Reading mutations in a minibinder against peptide deformylase

The target is peptide deformylase from Roseobacteraceae: MTDAPILPIDHPLMSEPSDPVTDFDGFIAELADEMFEVMDMAGGQGLAAVQIGVPLRLIVVDMPDAMGEQHRMALANPRIIARSDTMETREEGCLSLPDHELEVPRYTHIEVAFTHLTGEDDTLIAHGPLAVALQHEIDHTDGILFFDRVARLRRSRAAGYFAKPIPPQE

The starting design is an 80-residue minibinder: PSFEEKYEEIKEKHEEVVENPGEDALEQYMELLKELQELIDEVEENITDPEEREEAMDRLDKLFNKVLMHFMVQQTRERQ

This is the structural model for those sequences.
């Protein structure tokens, strides 16, 4: 179970949208447990199911927020429903491309709609490293790689008008 | 050569390296990234119309990122 290979970033599945999670049963819970184990053993702080060859819209993260509080959670069918006008650029790595980091612009604050492994829907507002990780992992579920976001820095400064403001935690 | 001619030449060279990587694949990707950076610099210095410049930069950014992805994948493969 923890032996599932992490797919390389250029694997065809990594560039395709993943399928929605529709069944909230023992399989999805076991998959999330495996994803946490794979993430932990690889030294990562986020992982999408597609990275271990399962093209489902399921992500796990283990990241602090801007207040330093640690968040370890699994999110099914996550989507960003609101985002700040402001962006920050931080170094990001990806477990599908070990030993490389890129500077990537991300929104500083986001609101994410998602489903718990129990099948209950919820939302959260994220900021700081947690917001960065969530944006990275949600992109994987859309077949979007962090390389795809590097070019956005030049254009996103002009495009800030389409981002919805959300309350800052700072 | 024109921007379009330089862009298409780089794109074609990249496609060839991706399809048939040789022993010098890393060197070829590095050269393409260098050529792309030079073309980016030319666009930033020489195209004054903001719409034209943005369109050229969008195309260059996308190609640059694709070449960079393949370069980094090749680096990882060769570390095995």
């Amino acid at each position: 179970m923890t032996d599932a290979p992490i797919l390389p970033i250029d694997h065809p599945l990594m560039s395709e949208p993943s399928d929605p999670v529709t069944d909230f049963d023992g399989f999805i819970a076991e998959l999330a447990d495996e994803m946490f184990e794979v993430m932990d053993m690889a030294g990562g702080q986020g992982l999408a199911a597609v990275q271990i060859g399962v093209p489902l819209r399921l992500i796990v993260v283990d990241m602090p927020d801007a207040m330093g509080e640690q968040h370890r959670m699994a999110l099914a069918n996550p989507r960003i429903i609101a985002r700040s006008d402001t962006m920050e650029t931080r170094e990001e790595g990806c477990l599908s491309l070990p030993d490389h980091e890129l500077e990537v612009p991300r929104y500083t604050h986001i609101e994410v709609a998602f489903t718990h492994l129990t099948g209950e829907d919820d939302t959260l507002i994220a900021h700081g490293p947690l917001a960065v990780a969530l944006q990275h992992e949600i992109d994987h579920t859309d077949g979007i790689l962090f390389f795809d976001r590097v070019a956005r820095l030049r254009r996103s400064r002009a495009a800030g008008y389409f981002a919805k403001p959300i309350p800052p935690q700072e | 050569p024109s921007f379009e001619e330089k862009y298409e030449e780089i794109k074609e060279k990249h496609e060839e390296v991706v399809e048939n990587p040789g022993e010098d694949a890393l060197e070829q990707y590095m050269e393409l990234l260098k050529e792309l950076q030079e073309l980016i610099d030319e666009v930033e210095e020489n195209i004054t119309d903001p719409e034209e410049r943005e369109e050229a930069m969008d195309r260059l950014d996308k190609l640059f990122n694709k070449v960079l992805m393949h370069f980094m994948v090749q680096q990882t493969r060769e570390r095995q």

All structures and binding effects described here are inferred by computation, and none has been measured.

The first variant carries L32A, and its predicted affinity stays about where it was. Position 32 is in the binder's second helix, and neither leucine nor alanine makes a lasting contact with the target, although the binder settles into a different pose. The starting design remains the reference, the design against which each variant is judged.

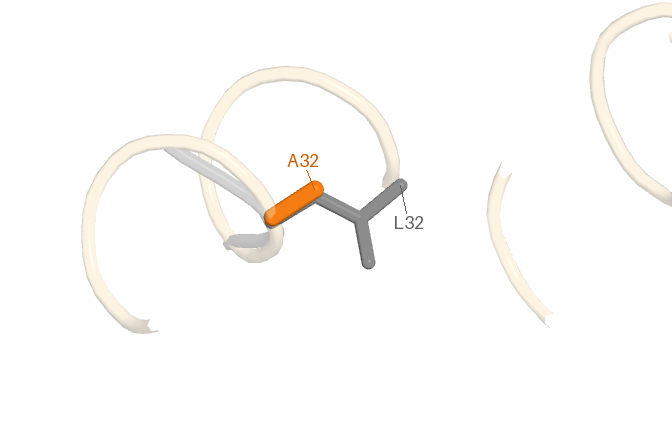
L32A, with the old binder overlaid on the new pose, the old side chain gray and the new one orange; target residues, blue in these close-ups, are too distant to appear. These views use one predicted model apiece and draw its polar contacts as dashes; the description keeps to bonds found in a majority of the models.

Against the reference, D58Y with M69N is predicted to make a poorer binder. Both positions are in the third helix. Asp58 has no stable contact, whereas Met69 rests against the target's Ile9 and Phe147. The variant cannot be placed reliably, so its contacts are unknown. A short, polar asparagine plausibly suits that hydrophobic patch badly, but the tyrosine may also be responsible.

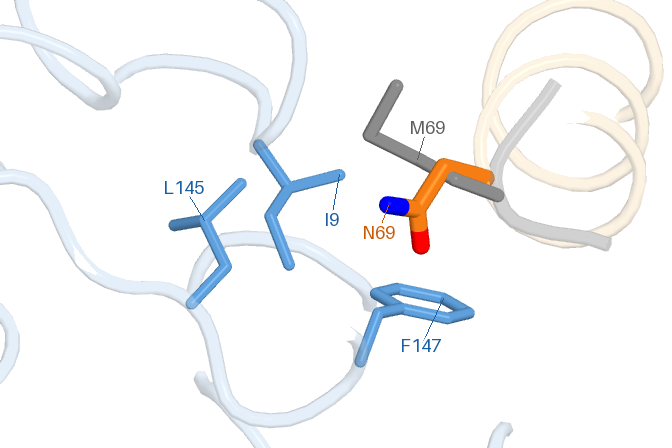
M69N, with the variant overlaid on the earlier pose, beside the target's Ile9, Leu145 and Phe147.

The binder with D24N and M72L is modelled as comparable to the reference. Loop position 24 stays clear of the target. Met72, in the third helix, lies among the target's Leu97, His100, Leu102 and Phe147. Leucine keeps Leu97 and His100 and adds a backbone hydrogen bond to the latter, but loses Leu102 and Phe147. Meanwhile, the binder's Thr76 takes over from Gln75 in hydrogen bonding to His100. These gains and losses may roughly cancel, and neither mutation is kept.

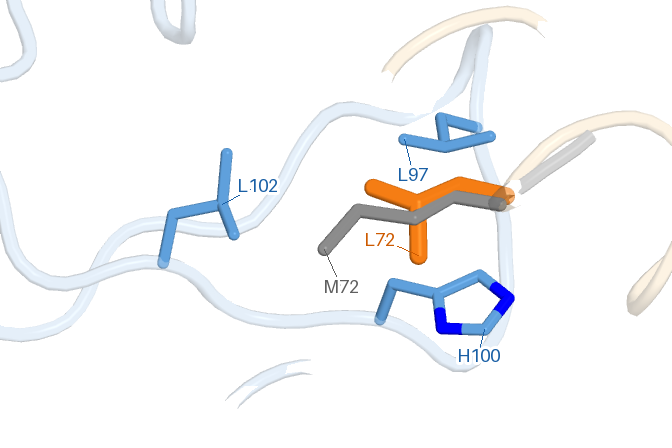
M72L, with the old binder overlaid on the new pose, among the target's Leu97, His100 and Leu102.

With D58N, the computed affinity is essentially unchanged. The mutation removes a negative charge, but neither side chain engages the target. The hydrogen bond from the binder's Thr76 to His100 appears again, without evident benefit. Asp58 stays.

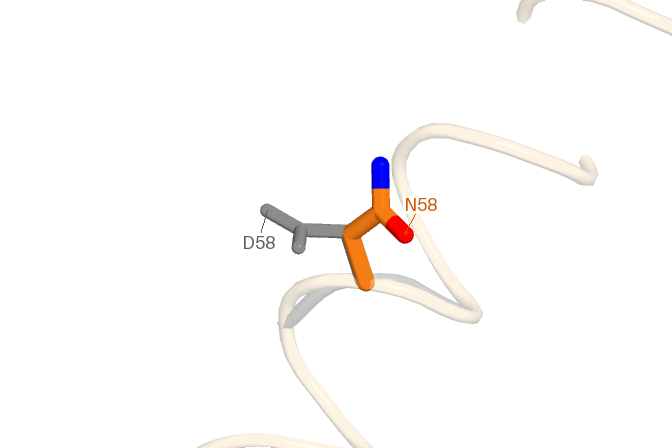
D58N, with the old binder overlaid on the new pose and no target residue near enough to draw.

M72F is predicted to leave the binder about as good as the reference. The pose moves, yet phenylalanine meets the same target residues as methionine: Leu97, His100, Leu102 and Phe147. This largely hydrophobic site seems to accept a rigid ring as readily as a flexible chain. The reference is unchanged.

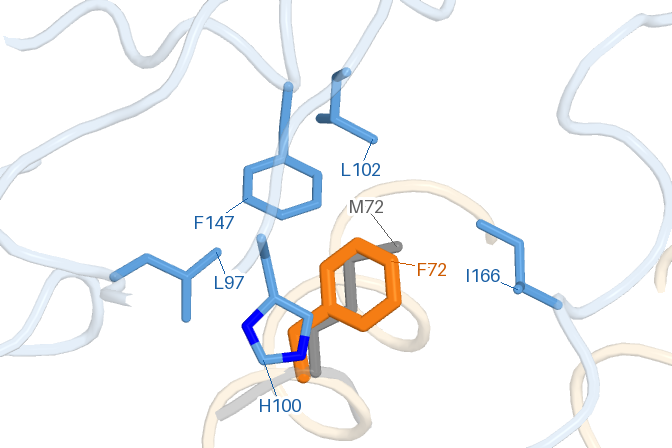
M72F, with the old binder overlaid on the new pose, near the target's Leu97, His100, Leu102, Phe147 and Ile166.

The variant with E45K and N65A is a stronger predicted binder than the reference. Position 45, in the second helix, has no persistent contact with either charge. In the third helix, Asn65 lies against the target's Phe147 and hydrogen bonds to its backbone; alanine gives up that bond but touches both Phe147 and Asp148. The binder repositions, bringing Met57 against the target's Arg155 and forming hydrogen bonds from Thr76 to His100 and from Arg79 to the backbone of Asp99. A smaller side chain may let the helix seat better, although the two mutations cannot be separated. This variant becomes the reference.

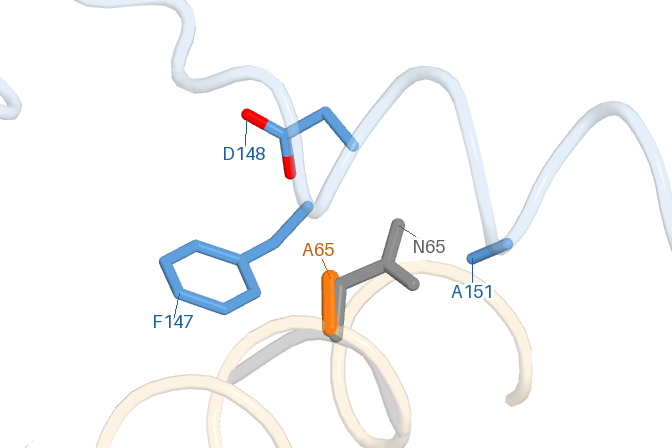
N65A, with the old binder overlaid on the new pose, beside the target's Phe147, Asp148 and Ala151.

With M72S and V73E, predicted affinity falls steeply, and no trustworthy pose emerges. Serine is probably too small and polar to replace Met72 in its hydrophobic site. Val73 sits against the target's Asp10, so glutamate there would bring like charges together. Either mutation could be damaging, and both are dropped.

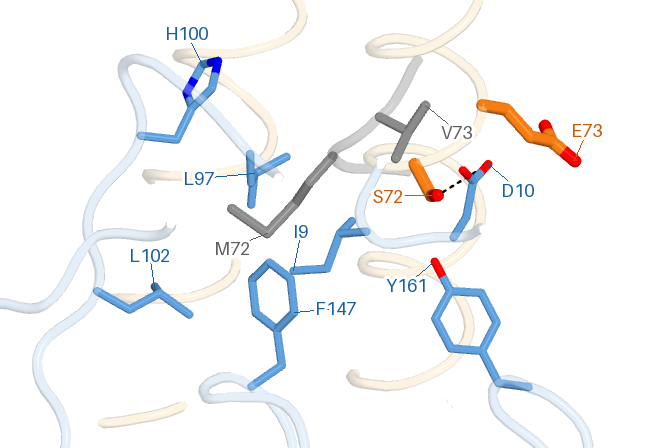
M72S and V73E, shown with the target's Ile9, Asp10, Leu97, His100, Leu102, Phe147 and Tyr161.

Compared with the reference, E44F is expected to make little difference to binding. Glu44, in the second helix, has no regular partner, while phenylalanine reaches Arg155 and Ala159 on a target helix. The binder's Phe64 also settles against Ala151. New contacts do not guarantee an improvement, and the mutation is not adopted here.

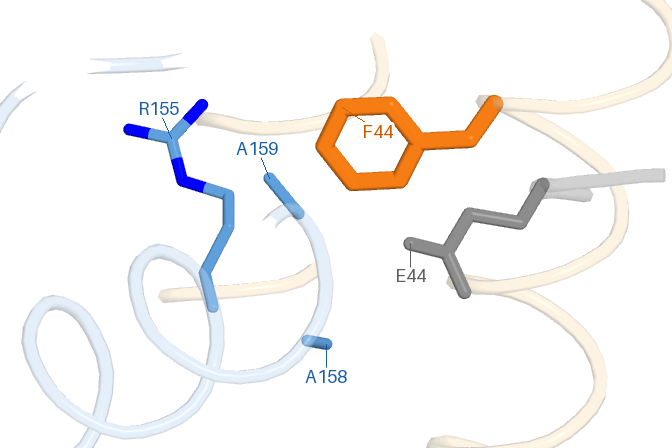
E44F beside the target's Arg155, Ala158 and Ala159.

The binder carrying F64W and V73I is computed to be on a par with the reference. Phe64, in the third helix, only grazes the target's Ala151 and Arg154, whereas the larger tryptophan presses against them and against Val150. Isoleucine at 73 keeps Asp10 and adds Ile9, but the salt bridge from the binder's Arg77 to Asp10 disappears. That loss may offset the added packing, and the reference stands.

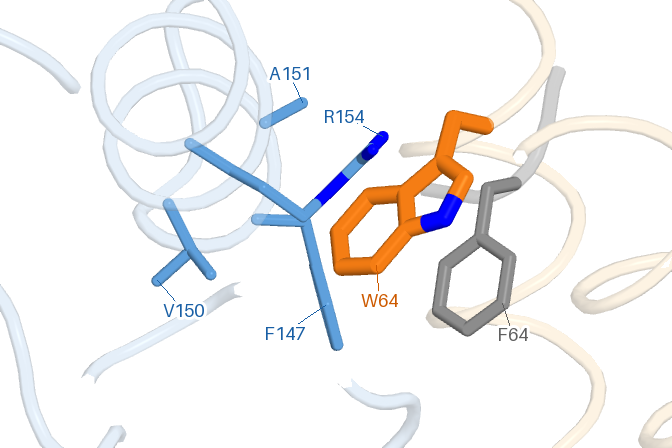
F64W beside the target's Phe147, Val150, Ala151 and Arg154.

With H70M and V73K, the modelled affinity drops sharply. In the reference, the binder's His70 just brushes the target's Asp10, and Val73 lies against it. One might expect lysine to pair with that aspartate, but the variant has no dependable pose. Position 73 may need a compact nonpolar side chain more than a complementary charge, though H70M could also contribute. Neither is retained.

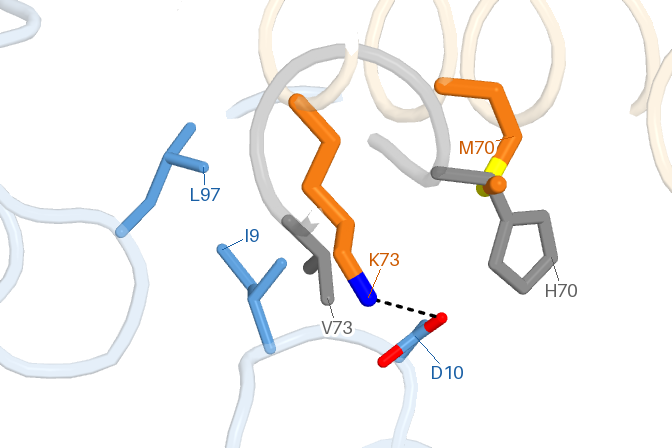
V73K and H70M, shown with the target's Ile9, Asp10 and Leu97.

Together, Q37D, E44F, M57A and M72F are predicted to give a better binder than the reference. In the second helix, Gln37 has no settled contact, but aspartate forms a salt bridge with the target's Arg154. Phe44 lies across Arg155, Ala158 and Ala159. In the third helix, Ala57 keeps methionine's contact with Arg155, and Phe72 keeps the partners of Met72. As the pose adjusts, the binder's Ile40 meets Ala158, Phe64 meets Ala151, and Leu68 meets Val150.

E44F and M72F each made little difference alone, so the gain may come from the salt bridge, from the smaller residue at 57, or from the combination. All four mutations pass into the new reference.

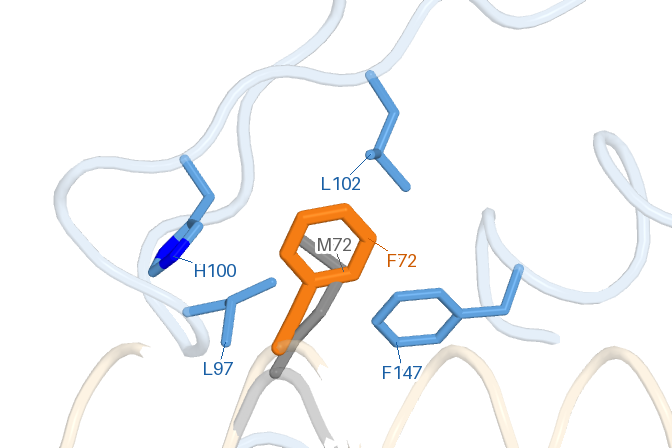
M72F among the target's Leu97, His100, Leu102 and Phe147.

The variant with F64W and V73Y is a far weaker predicted binder than the reference. Tryptophan again adds the target's Val150 to Ala151 and Arg154, but the binder's Leu68 now loses Val150. Tyrosine at 73 keeps Asp10 and reaches Pro8. Since tryptophan was tolerated alongside V73I, the bulky tyrosine is the likelier problem, although the reference has changed since then. The contacts do not explain so large a fall, and both mutations are discarded.

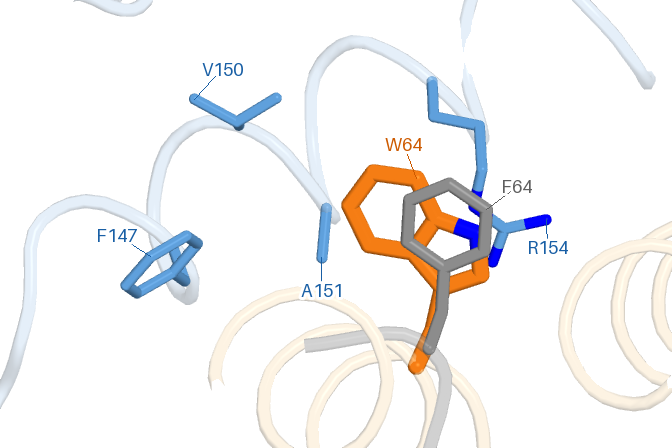
F64W alongside the target's Phe147, Val150, Ala151 and Arg154.

With D37Y and F44Y, the predicted affinity falls. Tyr37 lies against the target's Arg154 but cannot replace the salt bridge. Tyr44 hydrogen bonds to Arg155 and touches Ala159 and Phe162, giving up Ala158, and the binder's Ile40 loses Arg154 and Ala158. The new hydrogen bond apparently does not repay the lost charge pair and packing. Asp37 and Phe44 stay.

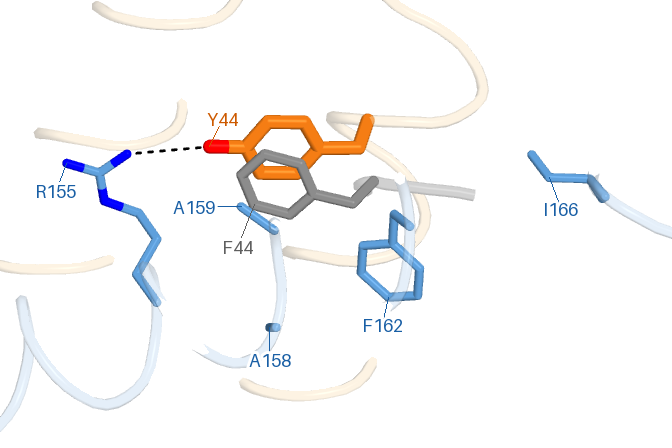
F44Y near the target's Arg155, Ala158, Ala159, Phe162 and Ile166.

Against the reference, D37P with L68F is predicted to make a much poorer binder. Proline removes the salt bridge to the target's Arg154 and only skims Ala158. Lacking a backbone amide hydrogen, it may also disturb the second helix. Phenylalanine at 68 contacts Phe147 and Val150 just as leucine does, so the proline is the more obvious suspect, though crowding by the ring cannot be excluded. The pair is not kept.

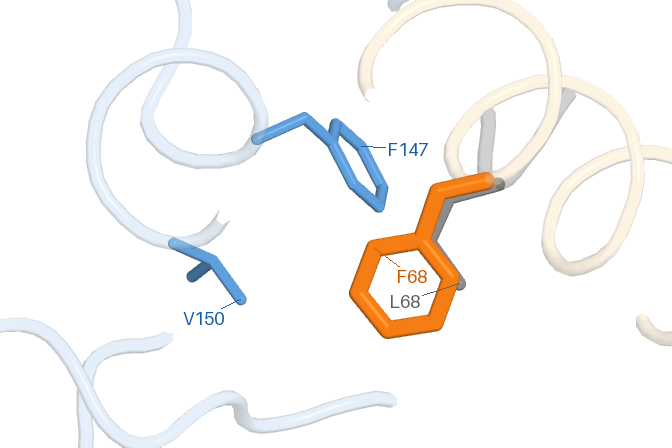
L68F beside the target's Phe147 and Val150.

The binder with D41M is modelled as stronger than the reference. Asp41, in the second helix, hardly reaches the target's Ala158, while methionine nestles against Ala158, Tyr161 and Phe162. This is a single mutation, so the gain belongs to it. A long, flexible, nonpolar side chain probably covers this aromatic patch as a short carboxylate cannot. The variant becomes the reference.

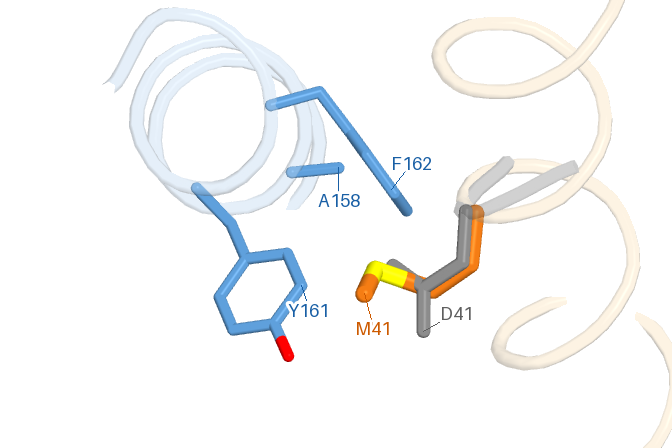
D41M beside the target's Ala158, Tyr161 and Phe162.

That variant is the best design overall, with a confidently modelled interface and far better predicted binding than the starting design. It carries Q37D, D41M, E44F, E45K, M57A, N65A and M72F.

Its sequence is: PSFEEKYEEIKEKHEEVVENPGEDALEQYMELLKELDELIMEVFKNITDPEEREEAADRLDKLFAKVLMHFFVQQTRERQ

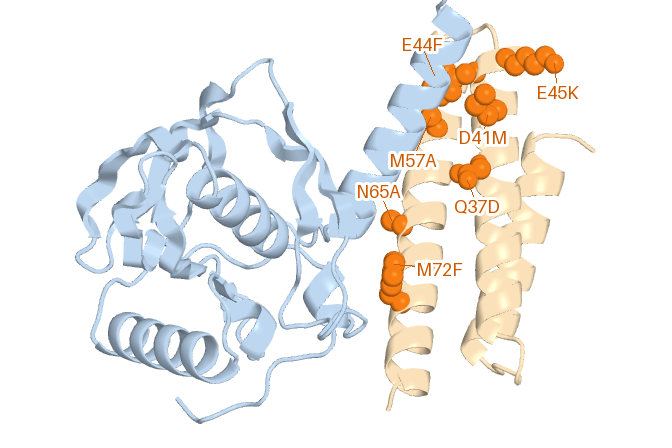
The final complex, with the target pale blue, the binder pale orange and the side chains that differ from the start as orange spheres.

For this target, the predictions favor a binder that engages with two helices. On the third helix, they favor a sizeable hydrophobic residue at 72, such as methionine or phenylalanine, against the target's Leu97, His100, Leu102 and Phe147. Nonpolar Phe64, Leu68 and Met69, with a small alanine at 65, cover the surface around the target's Ile9, Phe147, Val150 and Ala151. Valine or isoleucine suits position 73, and the binder's Gln75, Thr76 and Arg79 supply hydrogen bonds to His100 and the backbone of Asp99.

On the second helix, the predictions favor hydrophobic Ile40, Met41 and Phe44 over the target's helical stretch from Arg154 to Phe162. Acidic residues complement the arginines there: in the final model, the binder's Asp37 pairs with Arg154, while Glu54, Asp58 and Asp61 on the third helix pair with Arg155.

The changes to avoid are small polar residues at 69 or 72, charged or aromatic residues at 73, and tyrosine or proline in place of Asp37. Each was tested alongside another mutation, so these cautions are inferences from paired changes.